# Fitting a nanobody to the ribonuclease VapC

This site on the ribonuclease VapC poses a mixed chemical problem. Leucines and aromatic rings lie among aspartates and arginines, so a binder has to cover greasy surface while accommodating charges of both signs. Here a 121-residue nanobody was mutated one position at a time, and each variant was compared with the parent, meaning the best design up to that point. All structures and effects came from a prediction model, and real binding may differ.

The target: MKLLIDTNIFLEVILEQEKVKEAQALLSQVEKHKFFISDYSLHSIGLLLFRRRQHEVFRRFLKDMILEAGVTVIALAAQEMEDIIQAAQQFGLDFDDAYQYAVAADYNLTIVSFDSDFDRTERGRKTPKDLLEG

The starting nanobody: QVQLVESGGGLVQAGGSLRLSCAASGFTFSSNKMRWYRQAPGKEREWVAAISSDGRKAYYADSVKGRFTISRDNAKNTVYLQMNSLKPEDTAVYYCNVKRRIEPALKKDYWGQGTQVTVSA

Predicted starting complex, target first:
């Protein structure tokens, strides 16, 4: 499947949170799925890790996921920014979620996220567990 | 310290009504969206309804549209869920929720203890 991986999935792995095993298991399925990360997610991960002074963690993330695993970085063009506003107003999403929704809609991707706020959208979401079971 | 305390659950016959309340403290209530979730035995927690910080926009899961109404009173720091035309499949523990950003890329969910709603056939 073509999957847009939301920021919280990568952070689950980077920060070794409660659901790290299912997130790692999904992200290891590189022959079954094509993985995408938005420029917004990549920037957000960088900001978090730099605030924590974890530059080497960010270097490893870039090397492992973006350069070697081939996770594709994608972005919205400036003329598509209105779609963020429309998604936020239509579904009651904050900027972060509205950006991800707009990117997923533009590239026709399935959203993978632990954030249940996507459940009120037309596209919905999948969790790593949903994709591993099905 | 964020605290959410749900109340108003109980046992009701199918077709009946209940009104849930969630008293909130420890954050600026009027600046935050509020949400209701529910969890039936053996199932994952599912979203039910959400309301904007000023109370002007409300959103509902398809399974409850037309039957449930979310509202809020920012002067009392309280969010409500009016549940009408209840069905046995509405039986669940109902949770109040707020999601708050704690770092640039990290949001945290805060949950109440939940209130049991049981709908008998």
């Amino acid at each position: 499947m073509k999957l847009l991986i939301d920021t919280n999935i990568f952070l689950e792995v980077i920060l070794e949170q409660e659901k790290v095993k299912e997130a790692q298991a999904l992200l290891s399925q590189v022959e079954k799925h094509k993985f995408f990360i938005s420029d917004y997610s990549l920037h957000s991960i960088g900001l978090l890790l730099f605030r924590r002074r974890q530059h080497e963690v960010f270097r490893r993330f870039l090397k492992d996921m973006i350069l070697e695993a081939g996770v594709t970085v994608i972005a919205l063009a400036a003329q598509e920014m209105e779609d963020i506003i429309q998604a936020a107003q239509q579904f009651g999403l904050d900027f972060d979620d509205a950006y991800q929704y707009a990117v997923a809609a533009d590239y026709n991707l399935t959203i993978v996220s632990f954030d249940s706020d996507f459940d009120r959208t037309e596209r919905g979401r999948k969790t790593p567990k949903d994709l591993l079971e099905g | 310290q964020v605290q959410l305390v749900e109340s108003g659950g109980g046992l009701v016959q199918a077709g009946g009504s209940l009104r849930l309340s969630c008293a909130a403290s420890g954050f600026t209530f009027s600046s935050n969206k509020m949400r209701w979730y529910r969890q039936a035995p053996g199932k994952e927690r599912e979203w039910v309804a959400a309301i904007s910080s000023d109370g002007r926009k409300a959103y509902y899961a398809d399974s409850v549209k037309g039957r449930f109404t979310i509202s809020r009173d920012n002067a009392k720091n309280t969010v409500y869920l009016q549940m009408n035309s209840l069905k046995p499949e509405d039986t669940a523990v109902y949770y109040c929720n707020v999601k708050r950003r704690i770092e640039p890329a990290l949001k945290k969910d805060y949950w109440g203890q939940g209130t049991q709603v049981t709908v008998s056939a």

Residues are numbered sequentially along each chain, without an antibody numbering scheme. Every mutation is in the nanobody.

## 1. Glu103Asn

Glu103, in the CDR3 loop, formed a salt bridge with the target's Arg52. Its replacement by asparagine probably made a worse binder. The variant had no reliable docked structure, so its contacts could not be read, but losing a negative charge beside an arginine was a plausible cause.

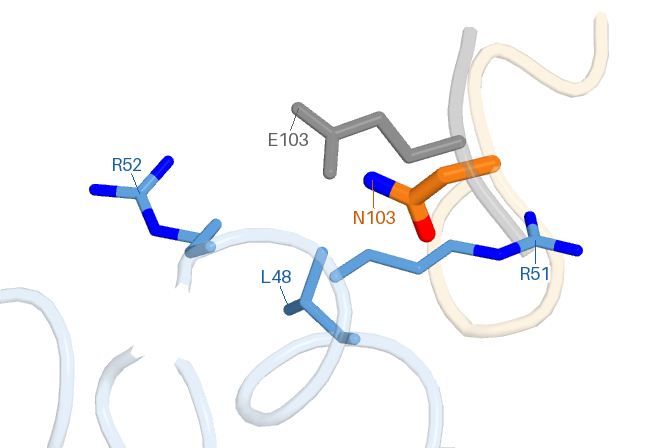
Glu103Asn beside the target's Leu48, Arg51 and Arg52, with the old side chain in gray, the new one in orange and target residues in blue. Dashes in these pictures mark polar contacts in a single prediction; a bond that most other predictions lack is treated as absent in the text.

## 2. Pro104Phe

Next along CDR3, Pro104 rested against the target's Leu47 and Arg51. With phenylalanine introduced, predicted affinity rose sharply, and this variant became the parent.

The new ring lay against the target's Leu48 and Arg51, although the nanobody's Ala105 lost contact with Leu48 and its Lys107 lost a salt bridge to Asp115. The larger nonpolar side chain presumably covered enough of this helical surface to outweigh both losses.

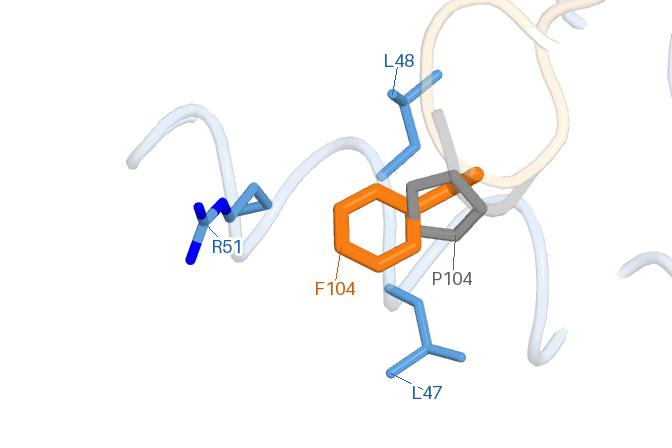
Pro104Phe with the target's Leu47, Leu48 and Arg51.

## 3. Leu106Lys

Leu106, also in CDR3, sat against the target's Leu15. The computed verdict on lysine was a loss. It hydrogen-bonded to the target's Gln17 but brought a positive charge near Arg52, and the nanobody's Phe104 came away from Leu48. Trading nonpolar contact for repulsion likely cost more than the hydrogen bond returned.

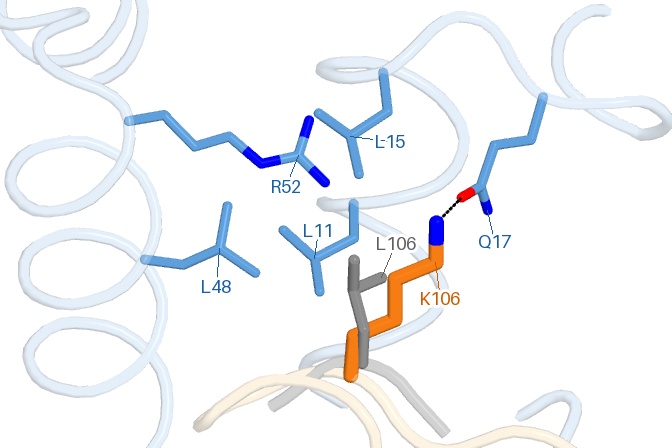
Leu106Lys among the target's Leu11, Leu15, Gln17, Leu48 and Arg52.

## 4. Glu103Phe

In the current parent, Glu103 touched the target's Leu48 as well as pairing with Arg52. Predicted binding was severely impaired by phenylalanine. Again the model could not place the nanobody with confidence. A polar and an aromatic replacement had both fared poorly, suggesting that the carboxylate mattered.

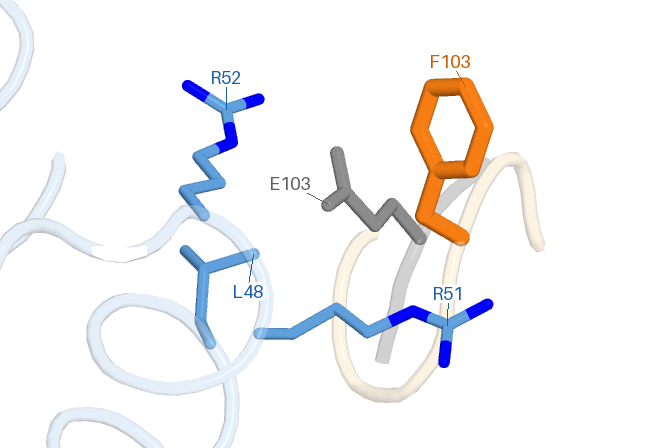
Glu103Phe laid onto the parent's pose, near the target's Leu48, Arg51 and Arg52.

## 5. Tyr59His

Tyr59, in CDR2, hydrogen-bonded to the backbone of the target's Gln89 and lay across Phe91 and Gly92. Histidine probably weakened binding. It kept only the Phe91 contact, apparently too short to do the rest of tyrosine's work.

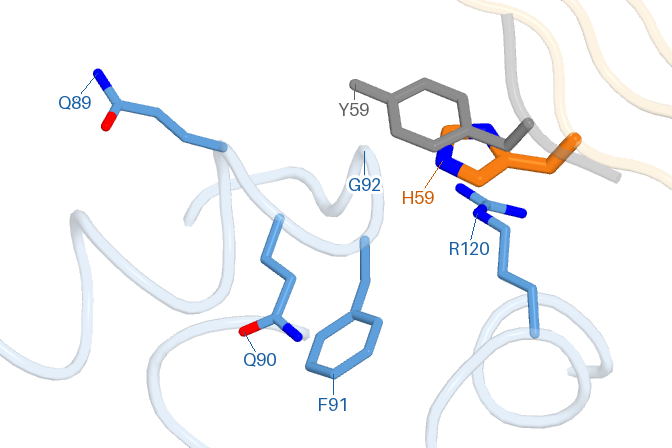
Tyr59His with the target's Gln89, Gln90, Phe91 and Gly92.

## 6. Lys107Arg

Lys107, in CDR3, formed salt bridges with the target's Asp94 and Asp96 and also leaned on Asp96. Arginine here likely gave a poorer binder. Yet it still touched Asp96 and paired with Asp94, Asp97 and Asp115, so the contacts did not explain the decline.

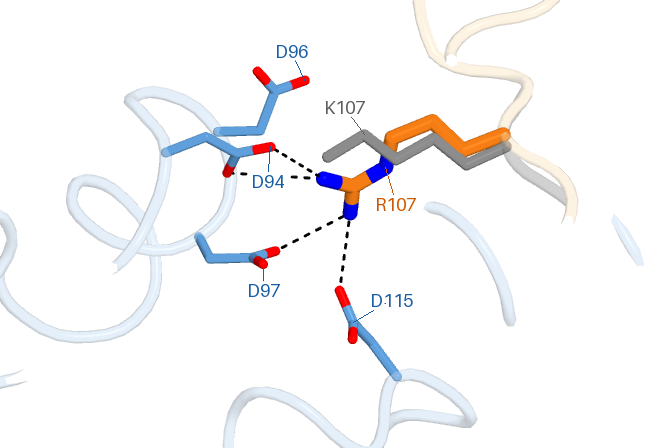
Lys107Arg among the target's Asp94, Asp96, Asp97 and Asp115.

## 7. Arg35Val

Arg35, in CDR1, paired with the target's Asp117 but also sat near the like charge of Arg120. With valine in its place, modelled affinity climbed steeply, and the mutation joined Phe104 in the parent.

Valine only grazed Arg120, but its neighbours gained. The nanobody's Lys33 paired with Asp117, a partner that its Lys99 lost. Its Trp47 hydrogen-bonded to the backbone of the target's Asp119, and its Ala50 met Arg120. Removing a bulky positive side chain probably let this face settle around the target's arginine.

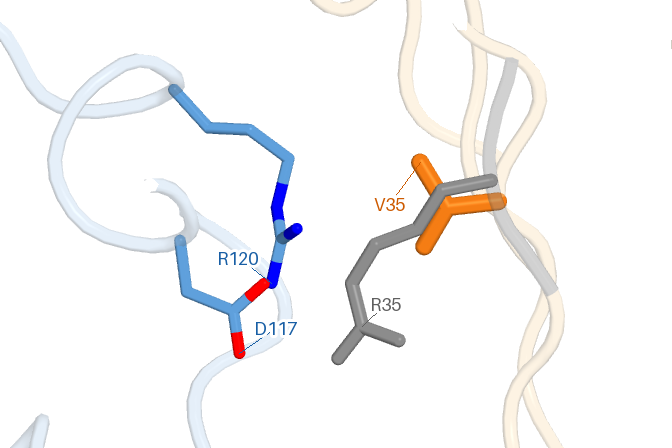
Arg35Val next to the target's Asp117 and Arg120.

## 8. Lys108Arg

Lys108, in CDR3, had no lasting contact with the target. The prediction for arginine came out neutral, and the parent kept its lysine. Arginine found no steady partner either, which likely explained the indifference.

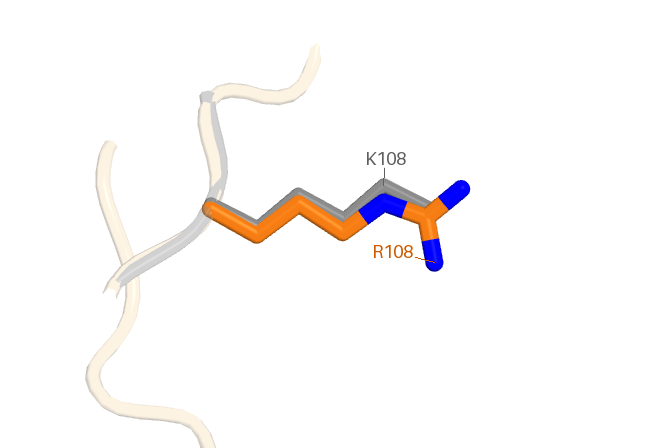
Lys108Arg, with no target residue close enough to draw.

## 9. Ala105Pro

Ala105, in CDR3, only brushed the target's Thr7, Leu11 and Ser44. Predicted binding improved with proline, which was carried forward alongside Val35 and Phe104.

Proline nestled against all three residues and Leu48. The nanobody's Glu103 gained packing and a salt bridge with Arg51, while Phe104 gave up its packing against Leu48 and Arg51 and reached Tyr40. The ring probably filled space that alanine left empty, and may also have steadied the loop.

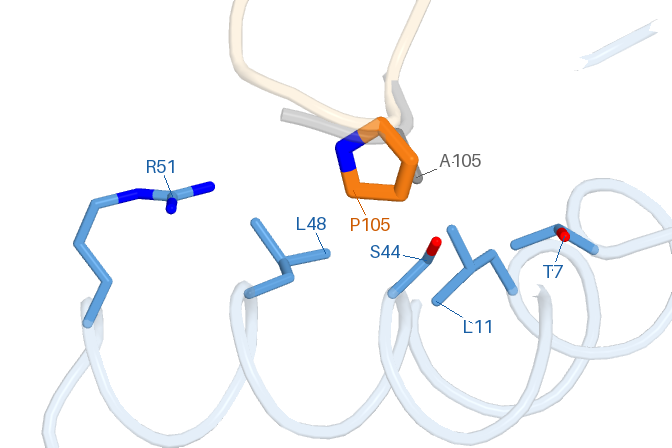
Ala105Pro with the target's Thr7, Leu11, Ser44, Leu48 and Arg51.

## 10. Phe104Leu

Phe104 now lay against the target's Tyr40, Ser44 and Leu47, with a backbone hydrogen bond to Arg51. Leucine was expected to impair binding. It made only glancing contact with Leu48, though the nanobody's Lys107 regained its salt bridge to Asp115. Like the original proline, leucine seemed to lack the broad face this surface suited.

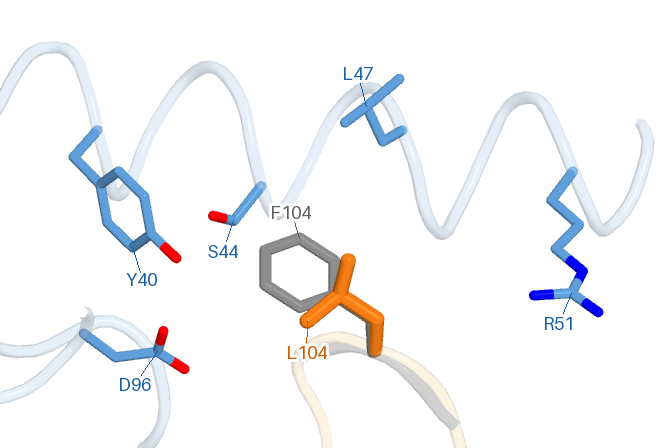
Phe104Leu beside the target's Tyr40, Ser44, Leu47 and Arg51.

## 11. Pro105Asn

Pro105 fitted among the target's Thr7, Leu11, Ser44 and Leu48. Asparagine probably made a much worse binder. Only the Ser44 contact survived, while the nanobody's Glu103 lost Arg51 and its Phe104 lost Tyr40. Those neighbouring contacts had arrived with proline and left with it, supporting the idea that it organized the loop. A polar amide was also a likely mismatch for the leucines.

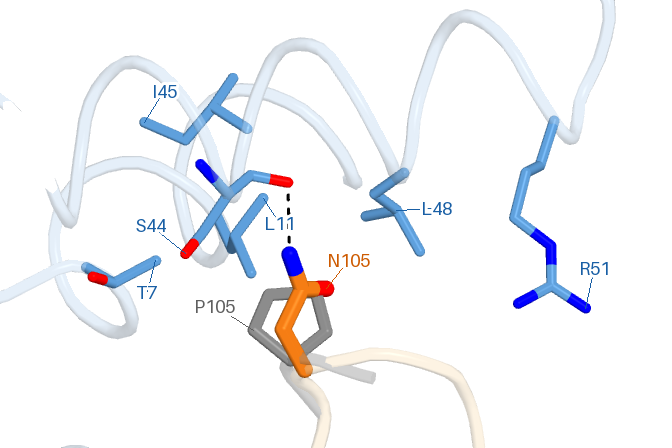
Pro105Asn among the target's Thr7, Leu11, Ser44, Ile45 and Leu48.

## 12. Leu106Ile

By this stage Leu106 touched the target's Leu15 and Leu48. With isoleucine introduced, computed affinity held steady, and leucine stayed. Isoleucine kept only Leu48, and the nanobody's Phe104 slipped off Leu47. Taken with the lysine result, this suggested that nonpolar character mattered more here than exact shape.

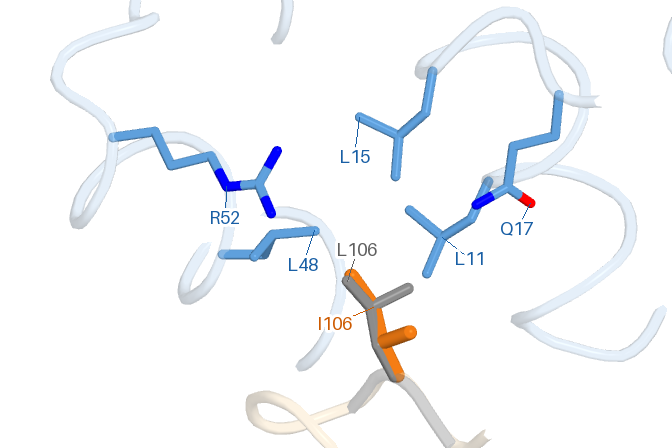
Leu106Ile near the target's Leu11, Leu15 and Leu48.

## 13. Tyr59Arg

Tyr59 still hydrogen-bonded to the backbone of the target's Gln89, and now covered Gln90, Phe91 and Gly92. For arginine, the model's verdict was a loss.

It touched Phe91 and hydrogen-bonded to the Gln90 backbone instead. Elsewhere the nanobody's Lys99 met Asp117, and its Ala50 left Arg120. A flexible chain apparently could not cover this stretch as tyrosine did.

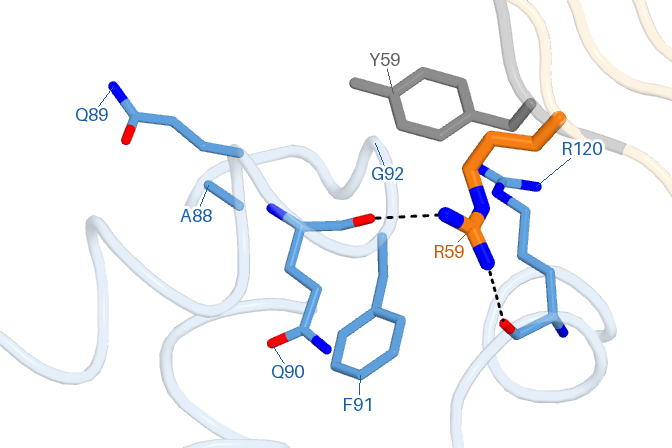
Tyr59Arg with the target's Gln89, Gln90, Phe91, Gly92 and Arg120.

## 14. Ala50Thr

Ala50, in CDR2, sat against the target's Arg120. Modelled binding was impaired by threonine. It kept that contact, and the nanobody's Lys99 and Lys107 gained contacts with Asp117 and Asp115, respectively. However, its Trp47 lost the hydrogen bond to the Asp119 backbone, so the extra bulk may have nudged this face out of position.

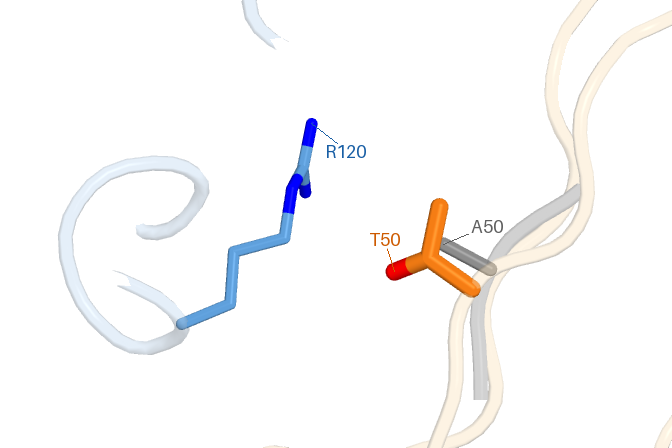
Ala50Thr against the target's Arg120.

## 15. Tyr59Ser

Tyr59 spanned the target's Gln89 to Gly92, as before. Serine probably weakened binding greatly. It lost all those contacts and merely skimmed the target's Arg120, which the nanobody's Ala50 no longer touched. The nanobody's Lys57 picked up a hydrogen bond to the Gln89 backbone, evidently too little compensation. The smallest replacement at this position fared worst, pointing to the value of tyrosine's ring and reach.

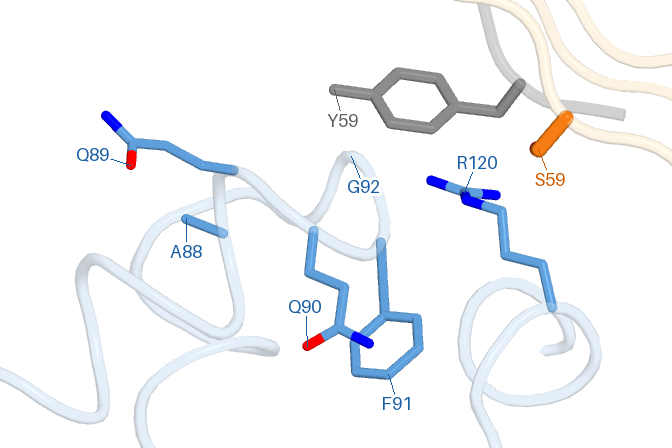
Tyr59Ser with the target's Gln89, Gln90, Phe91, Gly92 and Arg120.

## What this target wants

The best design was Arg35Val + Pro104Phe + Ala105Pro. It had a confidently modelled interface and was predicted to bind far better than the starting nanobody.

Its sequence: QVQLVESGGGLVQAGGSLRLSCAASGFTFSSNKMVWYRQAPGKEREWVAAISSDGRKAYYADSVKGRFTISRDNAKNTVYLQMNSLKPEDTAVYYCNVKRRIEFPLKKDYWGQGTQVTVSA

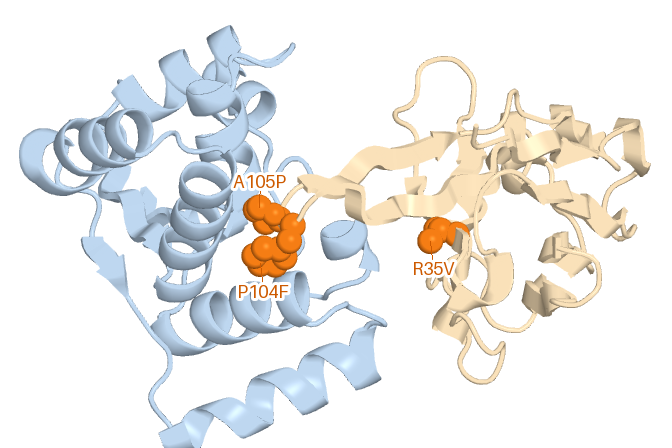
The final complex, with the target in pale blue, the nanobody in pale orange and the side chains that differ from the start as orange spheres.

The predictions favored a nonpolar CDR3 core against the target's helices: phenylalanine at 104, proline at 105, and leucine or isoleucine at 106. Charges flanked it, with Glu103 facing the target's Arg51 and Arg52, and lysine preferred to arginine at 107, among the aspartates. The nanobody's Lys99 and Arg101 also paired with aspartates, but were never varied.

Outside CDR3, the predictions favored tyrosine at 59, along the target's Gln89 to Gly92, and small nonpolar residues near its Arg120, with valine at 35 and alanine at 50. They argued against removing the acid at 103, shrinking 59 or 104, enlarging 50, placing a polar side chain at 105, or putting positive charge at 35 or 106, where the target already had arginines nearby.